# Nanobody variants against a large polyvalent protein-associated domain

The target was a bacterial protein containing a large polyvalent protein-associated domain, and the sequence used may represent only one domain. The binder was a 126-residue nanobody (VHH).

Target sequence: MLTFEKVLEVFGDYLQQDPLYEVITTSHGYTLMAWEPRRNDWYKARYMETPEILMDSLLDTYANFMEDQITDNERDLTEQETDEIKRQCDLLRAKCMSK

Starting nanobody: QVQLVETGGGLVQPGGSLRLSCTASGFSLSRYTMNWVRQAPGKGLEWLSGISDDGSSTYYADSVKGRFTISRDNAKNTLYLQMNSLQPDDTAVYFCAKWLILYSGPPSLAIAGRYWGQGTQVTVSS

Structure prediction before any mutation:
């Protein structure tokens, strides 16, 4: 059974690198926070109802982080680069699902 | 050089309609989920609508559902937002944004994507 702690373990290195997203603990569980650089302020907080929702959300934020790192917003991804991002996301998901 | 340019904003009366366009250059929209977001004066960013890379799925915030329609024309590298029944609280700068969505079905409504346009002003006033 997937746990929040497993998801945070698998995504830990990524979360240390991405300045736009943080996961915090509240009295109601886990919350994903999104930073908006244009306002120099937090944009949104979303309650993470299940570990699966958190995992899927972090897979998407990770994919966008990798795109930004690869292209530096100066060009499009190639098809090969897109496929590699998907492969890396699949590996992270598999780590979450393993014992 | 990657760029998103929003156009089509303007001044309209309450109840009116506008059609916004977002044209991409330097990359192909066809690989990305596309989104519209807005920022009203003195307020934070609000996600409005998203559309899958091939256009097969569309999503709307409750505040605009039934009034706004998102669409895309990948051959023209352009995203659209048809806005009907506009009201004064729709006054805002409207932005388009791209991001990859691999694992959550609808765009993540709580997590604003990265956006690249300078935006287009919509003003709804009598």
């Amino acid at each position: 059974m997937l746990t929040f702690e497993k998801v945070l373990e698998v995504f830990g290195d990524y979360l240390q690198q991405d300045p736009l997203y943080e996961v915090i603990t509240t009295s109601h569980g886990y919350t994903l926070m999104a930073w908006e650089p244009r306002r120099n302020d937090w944009y949104k907080a979303r309650y993470m109802e299940t570990p699966e929702i958190l995992m899927d959300s972090l897979l998407d934020t990770y994919a966008n982080f990798m795109e930004d790192q690869i292209t530096d917003n100066e060009r499009d991804l190639t098809e090969q680069e897109t496929d590699e991002i998907k492969r890396q996301c699949d590996l992270l998901r598999a780590k979450c699902m393993s014992k | 050089q990657v760029q998103l340019v929003e156009t089509g904003g303007g001044l309209v009366q309450p109840g009116g309609s506008l059609r916004l366009s977002c044209t991409a250059s330097g990359f192909s929209l066809s690989r990305y989920t596309m989104n519209w977001v807005r920022q009203a004066p003195g307020k934070g960013l609000e996600w409005l609508s998203g559309i899958s890379d091939d256009g097969s799925s569309t999503y709307y915030a409750d505040s605009v559902k039934g009034r706004f329609t998102i669409s895309r024309d990948n051959a023209k590298n352009t995203l659209y937002l048809q806005m009907n029944s506009l009201q004064p609280d729709d006054t805002a700068v409207y932005f388009c944004a791209k991001w990859l969505i691999l694992y959550s079905g609808p765009p993540s409504l709580a997590i604003a994507g990265r956006y690249w346009g300078q935006g287009t002003q919509v003003t709804v006033s009598s």

The site on the target comprised helical surfaces bearing D60, N64, E67 and I85, strands bearing Y21, Y43 and R46, and a loop from N73 to T78. Numbering is sequential along each chain, with no antibody scheme, and residues belong to the nanobody unless assigned to the target.

All structures and binding outcomes described here were computed, not measured. Each mutant was built on and compared with the baseline, the best design up to that point, and its mutations were carried forward only where stated.

## CDR3 along the target helices

W to M at position 99 replaced a CDR3 ring that had rested against target N64. The mutation was predicted to strengthen binding, and the mutant became the baseline. M99 only grazed target N64, and R114 lost its contacts with target D18 and L20. The contacts did not explain the gain, although flexible methionine may have been easier to accommodate than tryptophan.

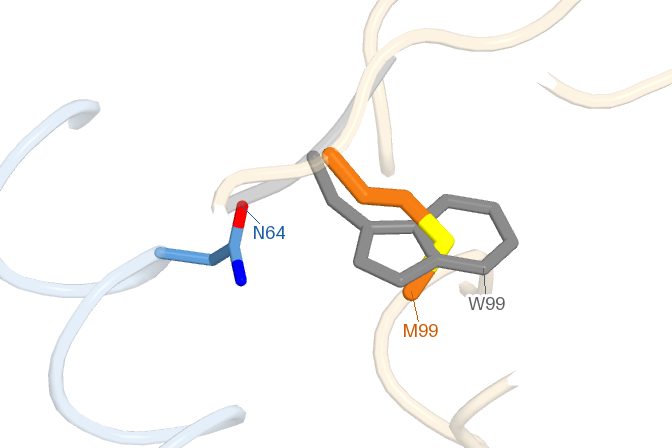
W to M at position 99 beside target N64, with the old side chain gray, the new one orange and the target blue. In every panel, a dashed line is a polar contact in that particular model; the discussion ignores those that don't recur across predictions.

L to H at position 100 was paired with P to D at position 106. L100 had touched target A63 and hydrogen-bonded through its backbone to target N64, while P106 had no stable partner. Computed binding went up, and both mutations were kept. H100 retained the backbone bond and lay against target N64 and I85, while D106 formed a salt bridge with target R46. The new charge pair plausibly helped, but the mutations were not tested separately.

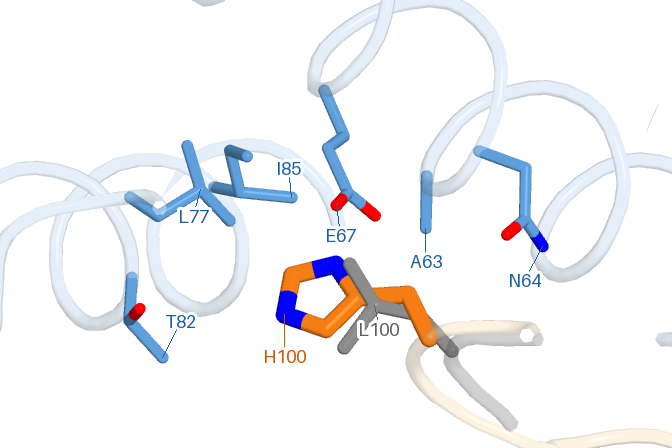
L to H at position 100, with target A63, N64, E67 and I85.

L to R at position 102 came with Y to E at position 103. L102 had only brushed target D60, whereas Y103 had lain against target D56, L59 and C89, its backbone bonded to target D60. This pair was predicted to weaken binding. R102 remained peripheral. E103 gained a salt bridge with target R93 but lost target D56 and C89, suggesting that the charge pair did not make up for the aromatic surface.

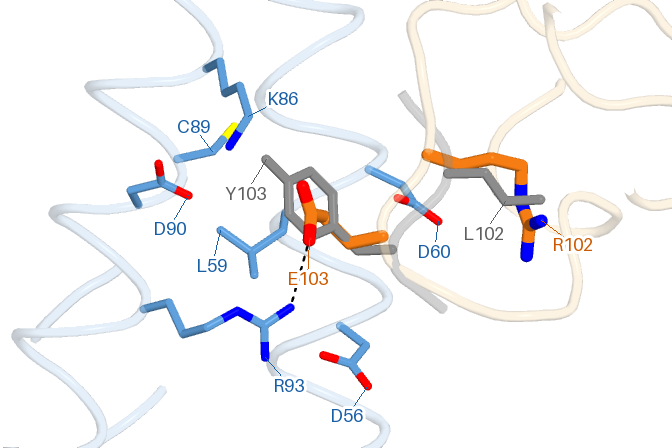
L to R at position 102 and Y to E at position 103, with target D56, D60, C89 and R93.

## CDR1 and CDR3 across the acidic surface and strands

In CDR1, F to Y at position 27 accompanied Y to W at position 32. F27 had contacted target D76, and Y32 had hydrogen-bonded to target E67 and D76 while leaning on the former. Computed binding went down. Y27 and W32 both still engaged target D76, but W32 traded target E67 for L77 and T82. The larger ring may have been less suited to linking the target's helix and loop.

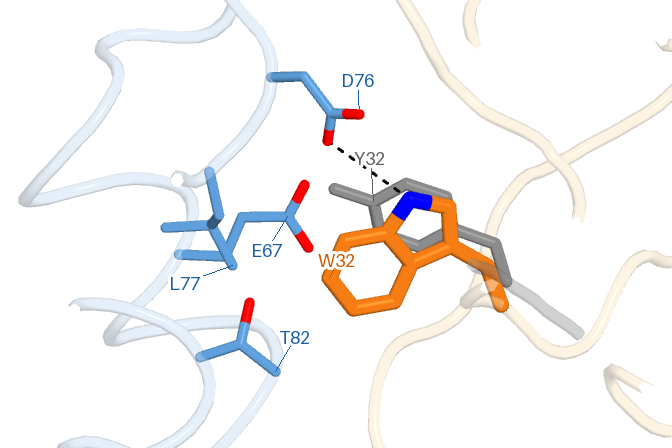
Y to W at position 32, with target E67, D76, L77 and T82.

Another mutant combined S to P at position 108 with A to P at position 112. S108 had hydrogen-bonded to target R46 and, through its backbone, target Y43, while A112 had skimmed the strands. A large weakening of binding was predicted. P108 held no persistent contact, P112 only grazed target W35, and neighboring L109 and G113 lost backbone bonds to target Y21 and E36. Proline restricts the backbone and lacks an amide hydrogen, which probably disturbed this segment's fit.

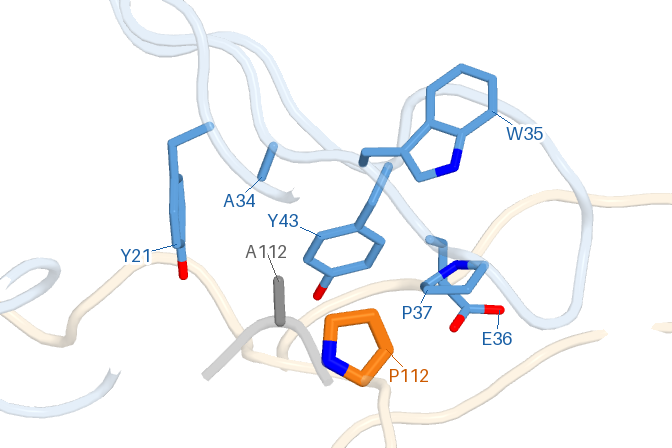
A to P at position 112, with target Y21, W35, E36 and Y43.

A to L at position 110 was made with R to S at position 114. A110 had lightly touched target Y21, D60, T61 and N64. R114 had rested on target N64 and formed salt bridges with target E67 and D68. Computed binding fell. L110 settled against target D60 and T61, but S114 had no lasting partner, so the lost charge pairing may have outweighed the added packing.

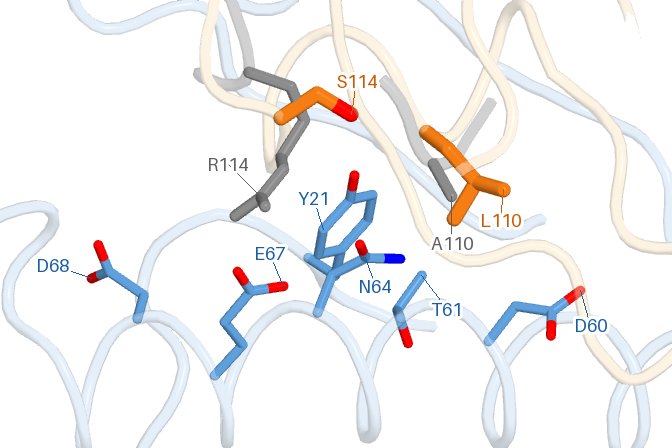
A to L at position 110 and R to S at position 114, with target D60, T61, E67 and D68.

Y to H at position 32 changed only the tyrosine that had hydrogen-bonded to target E67 and D76. It was predicted to weaken binding greatly. H32 kept the bond to target D76 but lost both bonding and packing with target E67. The shorter side chain apparently could not span the two acidic residues.

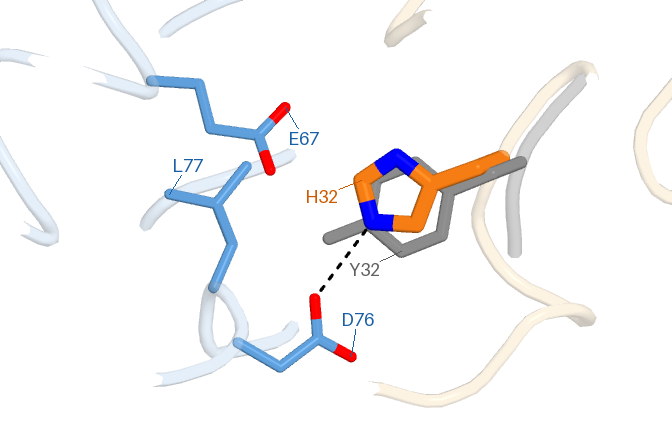
Y to H at position 32, with target E67, D76 and L77.

G to A at position 26 was combined with Y to T at position 103. G26 had grazed target D76, and Y103 had covered target D56, L59 and C89. Computed binding dropped sharply. A26 gained a backbone bond to target D76, and T103 added a hydrogen bond to target D60 but lost target C89. Y32, S108 and G113 also lost hydrogen bonds, suggesting that local gains came at a cost across the interface.

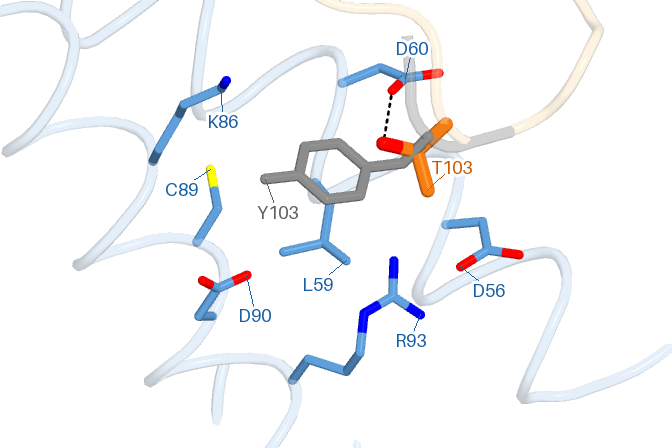
Y to T at position 103, with target D56, L59, D60 and C89.

Y to F at position 103 was joined by I to Q at position 111. Y103 had the same helical contacts, and I111 had leaned on target Y43. Much weaker binding was predicted. F103 preserved the tyrosine's contacts, whereas Q111 switched to target Y21, hydrogen-bonding to it, and S108 and L109 lost their backbone bonds to the strands. Disruption there seemed the likelier cause, although a role for the missing hydroxyl could not be excluded.

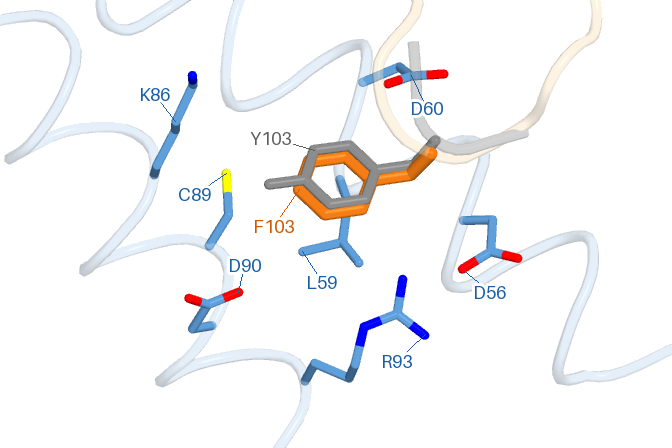
Y to F at position 103, with target D56, L59, D60 and C89.

Y to F at position 32 and L to F at position 102 were introduced together. Y32 had bridged target E67 and D76, while L102 had scarcely reached target D60. Computed binding went down steeply. F32 still lay against target E67 but made no hydrogen bonds, F102 stayed marginal, and R114 lost its salt bridge to target E67. With the other substitutions at position 32, this suggested that both tyrosine's reach and its hydroxyl mattered.

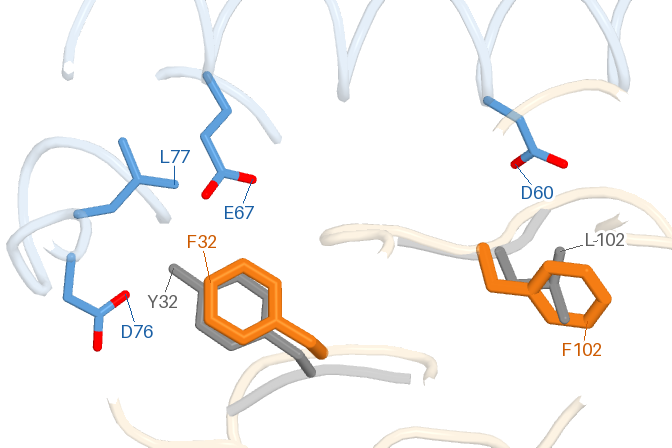
Y to F at position 32 and L to F at position 102, with target D60, E67 and D76.

G to H at position 26 was paired with K to Q at position 98. G26 had brushed target D76, and K98 had formed a salt bridge with target E67. The mutations were predicted to weaken binding substantially. H26 only skimmed target E74 and R75, Q98 had no stable contact, and F27 lost target D76. Removing a positive charge or disturbing CDR1 by replacing its glycine could each have contributed.

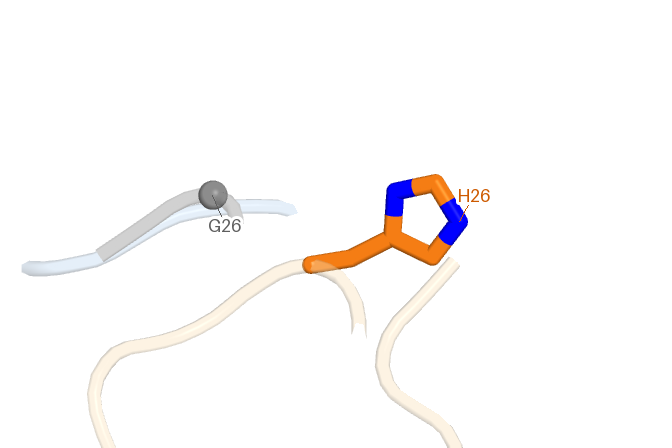
G to H at position 26, shown without target residues.

## The middle of CDR3 and its surroundings

Y to V at position 103 accompanied D to Q at position 106. Y103 had contacted target D56, L59 and C89, and D106 had paired with target R46. There was a large fall in computed binding. V103 kept its backbone bond to target D60 but lost target L59 and C89, and neutral Q106 hardly touched target R46. Reduced packing and the missing salt bridge were both plausible causes.

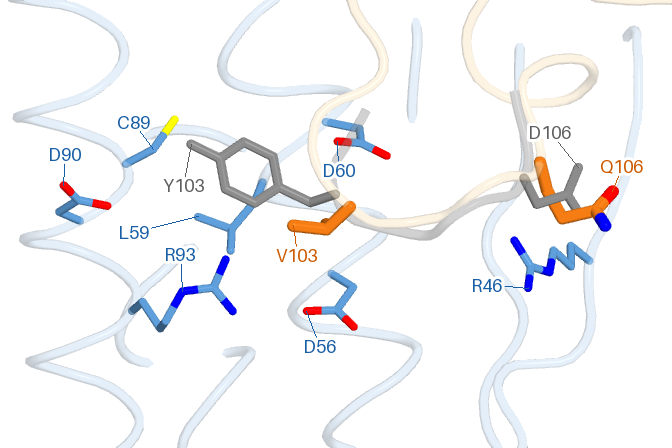
Y to V at position 103 and D to Q at position 106, with target R46, L59, D60 and C89.

S to H at position 104 was made with L to E at position 109. S104 had touched target D56 and bonded to target D60 through side chain and backbone. L109 had nestled among target Y21, L32, A34, K44 and R46. Binding was predicted to weaken. E109 gained a salt bridge with target R46 and a hydrogen bond with target S57 but shed most of the packing. H104 lost the bonds to target D60, perhaps because histidine could not fit where the small hydroxyl had.

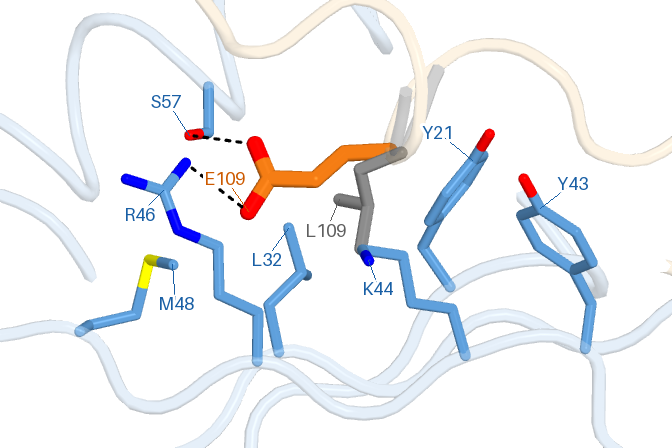
L to E at position 109, with target Y21, L32, R46 and S57.

H to V at position 100 came with S to W at position 108. H100 had contacted target N64 and I85, and S108 had hydrogen-bonded to target Y43 and R46. Computed binding declined greatly. V100 kept its backbone bond and lay against target A63 and E67, losing target I85. W108 covered target Y43, K44 and R46 without serine's hydrogen bonds, suggesting that bulk was a poor substitute for polar contacts.

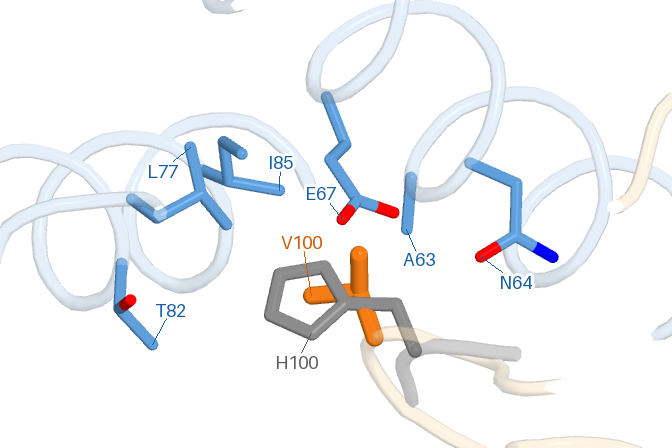
H to V at position 100, with target A63, N64, E67 and I85.

S to T at position 28 was combined with L to P at position 109. The backbones of S28 and L109 had bonded to target D76 and Y21, respectively, and the leucine had spread across the strands. The pair was predicted to strengthen binding and entered the baseline. Both backbone bonds persisted, although P109 packed only against target K44 and R46. No added contact explained the gain; proline may have stiffened CDR3 in a suitable shape, but its effect was not separated from that of T28.

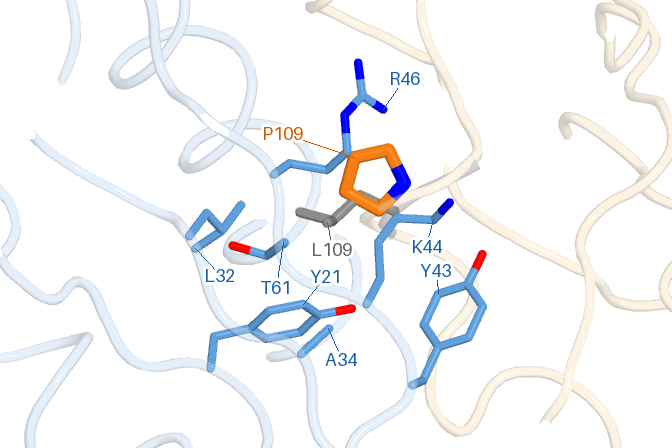
L to P at position 109, with target Y21, L32, K44 and R46.

## The base of CDR3 and the wider interface

R to Y at position 114 replaced an arginine that, in this baseline, had touched target N64 and formed a salt bridge with target D68. Computed binding went far down. Y114 found no stable partner, the nanobody shifted on the target, and H100 lost its backbone bond to target N64. New contacts appeared at V2 and I101, but the result suggested that arginine had helped position the binder on this acidic helix.

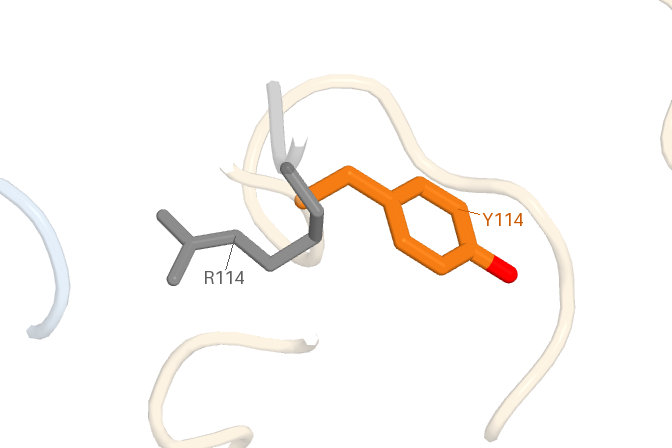
R to Y at position 114, with the previous binder superimposed on the new pose and no target residues drawn.

F to R at position 27 was paired with Y to H at position 115. F27 had rested on target D76, and Y115 on target E36 and R38. The prediction was for much weaker binding. R27 contacted target R75 and D76, H115 only brushed target R38 and N73, and R31 lost its salt bridge to target D76. The smaller ring probably offered less packing, while the added arginine may have unsettled CDR1.

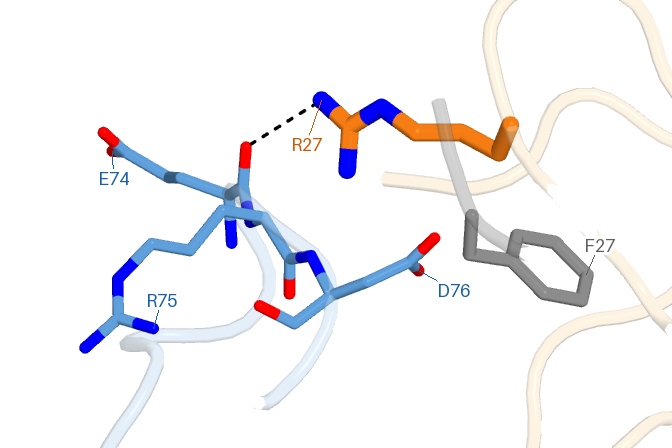
F to R at position 27, with target E74, R75 and D76.

Y to N at position 103 accompanied D to N at position 106. Y103 had lain against target L59 and C89, and D106 had paired with target R46. Computed binding decreased sharply. N103 added a hydrogen bond to target D60 but lost target C89, and N106 made only glancing contact with target R46. Since asparagine resembles aspartate in size, charge may have mattered at position 106, though the loss of the ring confounded the comparison.

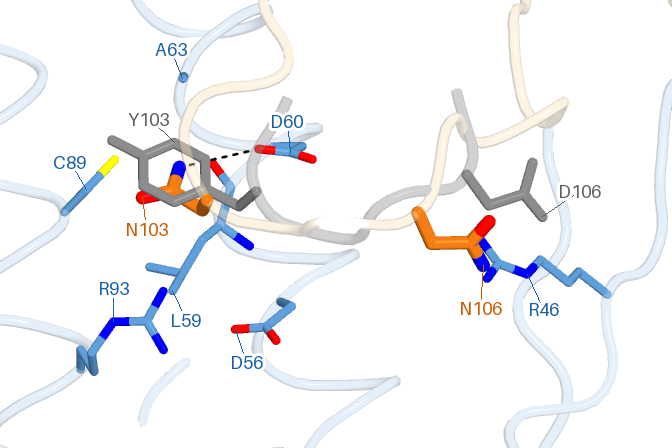
Y to N at position 103 and D to N at position 106, with target R46, L59, D60 and C89.

A to P at position 112 was made with G to L at position 113. A112 had touched target Y21, and the G113 backbone had bonded to target E36. These mutations were predicted to weaken binding severely. Neither new residue maintained a target contact, and S108 lost its backbone bond to target Y43. Despite polar contacts gained elsewhere, this segment appeared to need small residues to approach the strands.

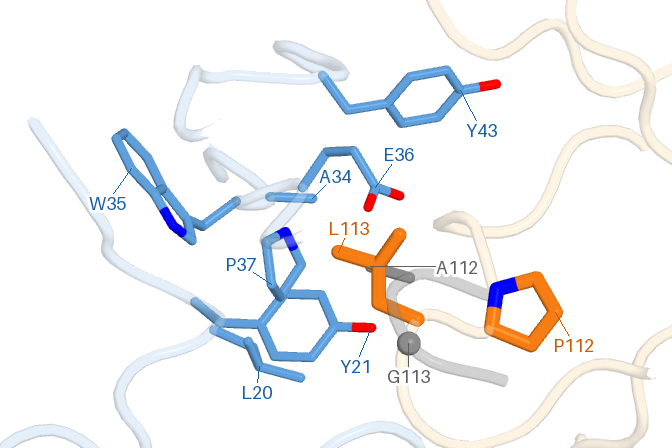
A to P at position 112 and G to L at position 113, with target Y21, E36 and Y43.

## The interface as a whole

The best design carried S to T at position 28, W to M at position 99, L to H at position 100, P to D at position 106 and L to P at position 109. Its computed binding was far above that of the starting nanobody, and its interface was predicted with confidence.

Final nanobody: QVQLVETGGGLVQPGGSLRLSCTASGFTLSRYTMNWVRQAPGKGLEWLSGISDDGSSTYYADSVKGRFTISRDNAKNTLYLQMNSLQPDDTAVYFCAKMHILYSGDPSPAIAGRYWGQGTQVTVSS

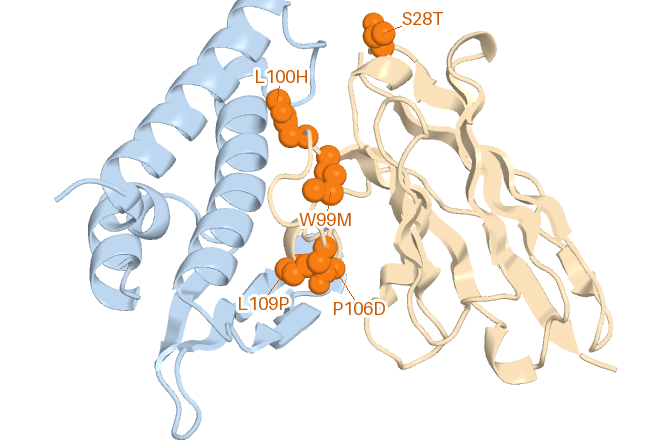
The final complex, with the target pale blue, the nanobody pale orange and side chains differing from the start as orange spheres.

The predictions favored a binder that matched the target's charges locally: K98 and R114 opposite target E67 and D68, and D106 opposite target R46. They also favored tyrosine at position 32 between target E67 and D76, histidine at 100 beside target N64 and I85, and tyrosines at 103 against target L59 and C89 and at 115 against target E36 and R38. Small hydroxyl side chains at 104 and 108 suited target D60 and R46, respectively. Only the preferences for Y32, R114 and methionine over tryptophan at 99 rested on single mutations; the others were inferred from pairs.

Along the target strands, the predictions favored preserving the backbone hydrogen bonds of positions 108 to 113, with small residues at 112 and 113. Proline was accommodated at 109, but mutants carrying it at 108 or 112 fared poorly. By these predictions, the changes to avoid were neutralizing the salt bridges, replacing the interface tyrosines and putting bulky side chains at 104, 108 or 113, even where a replacement made new contacts of its own.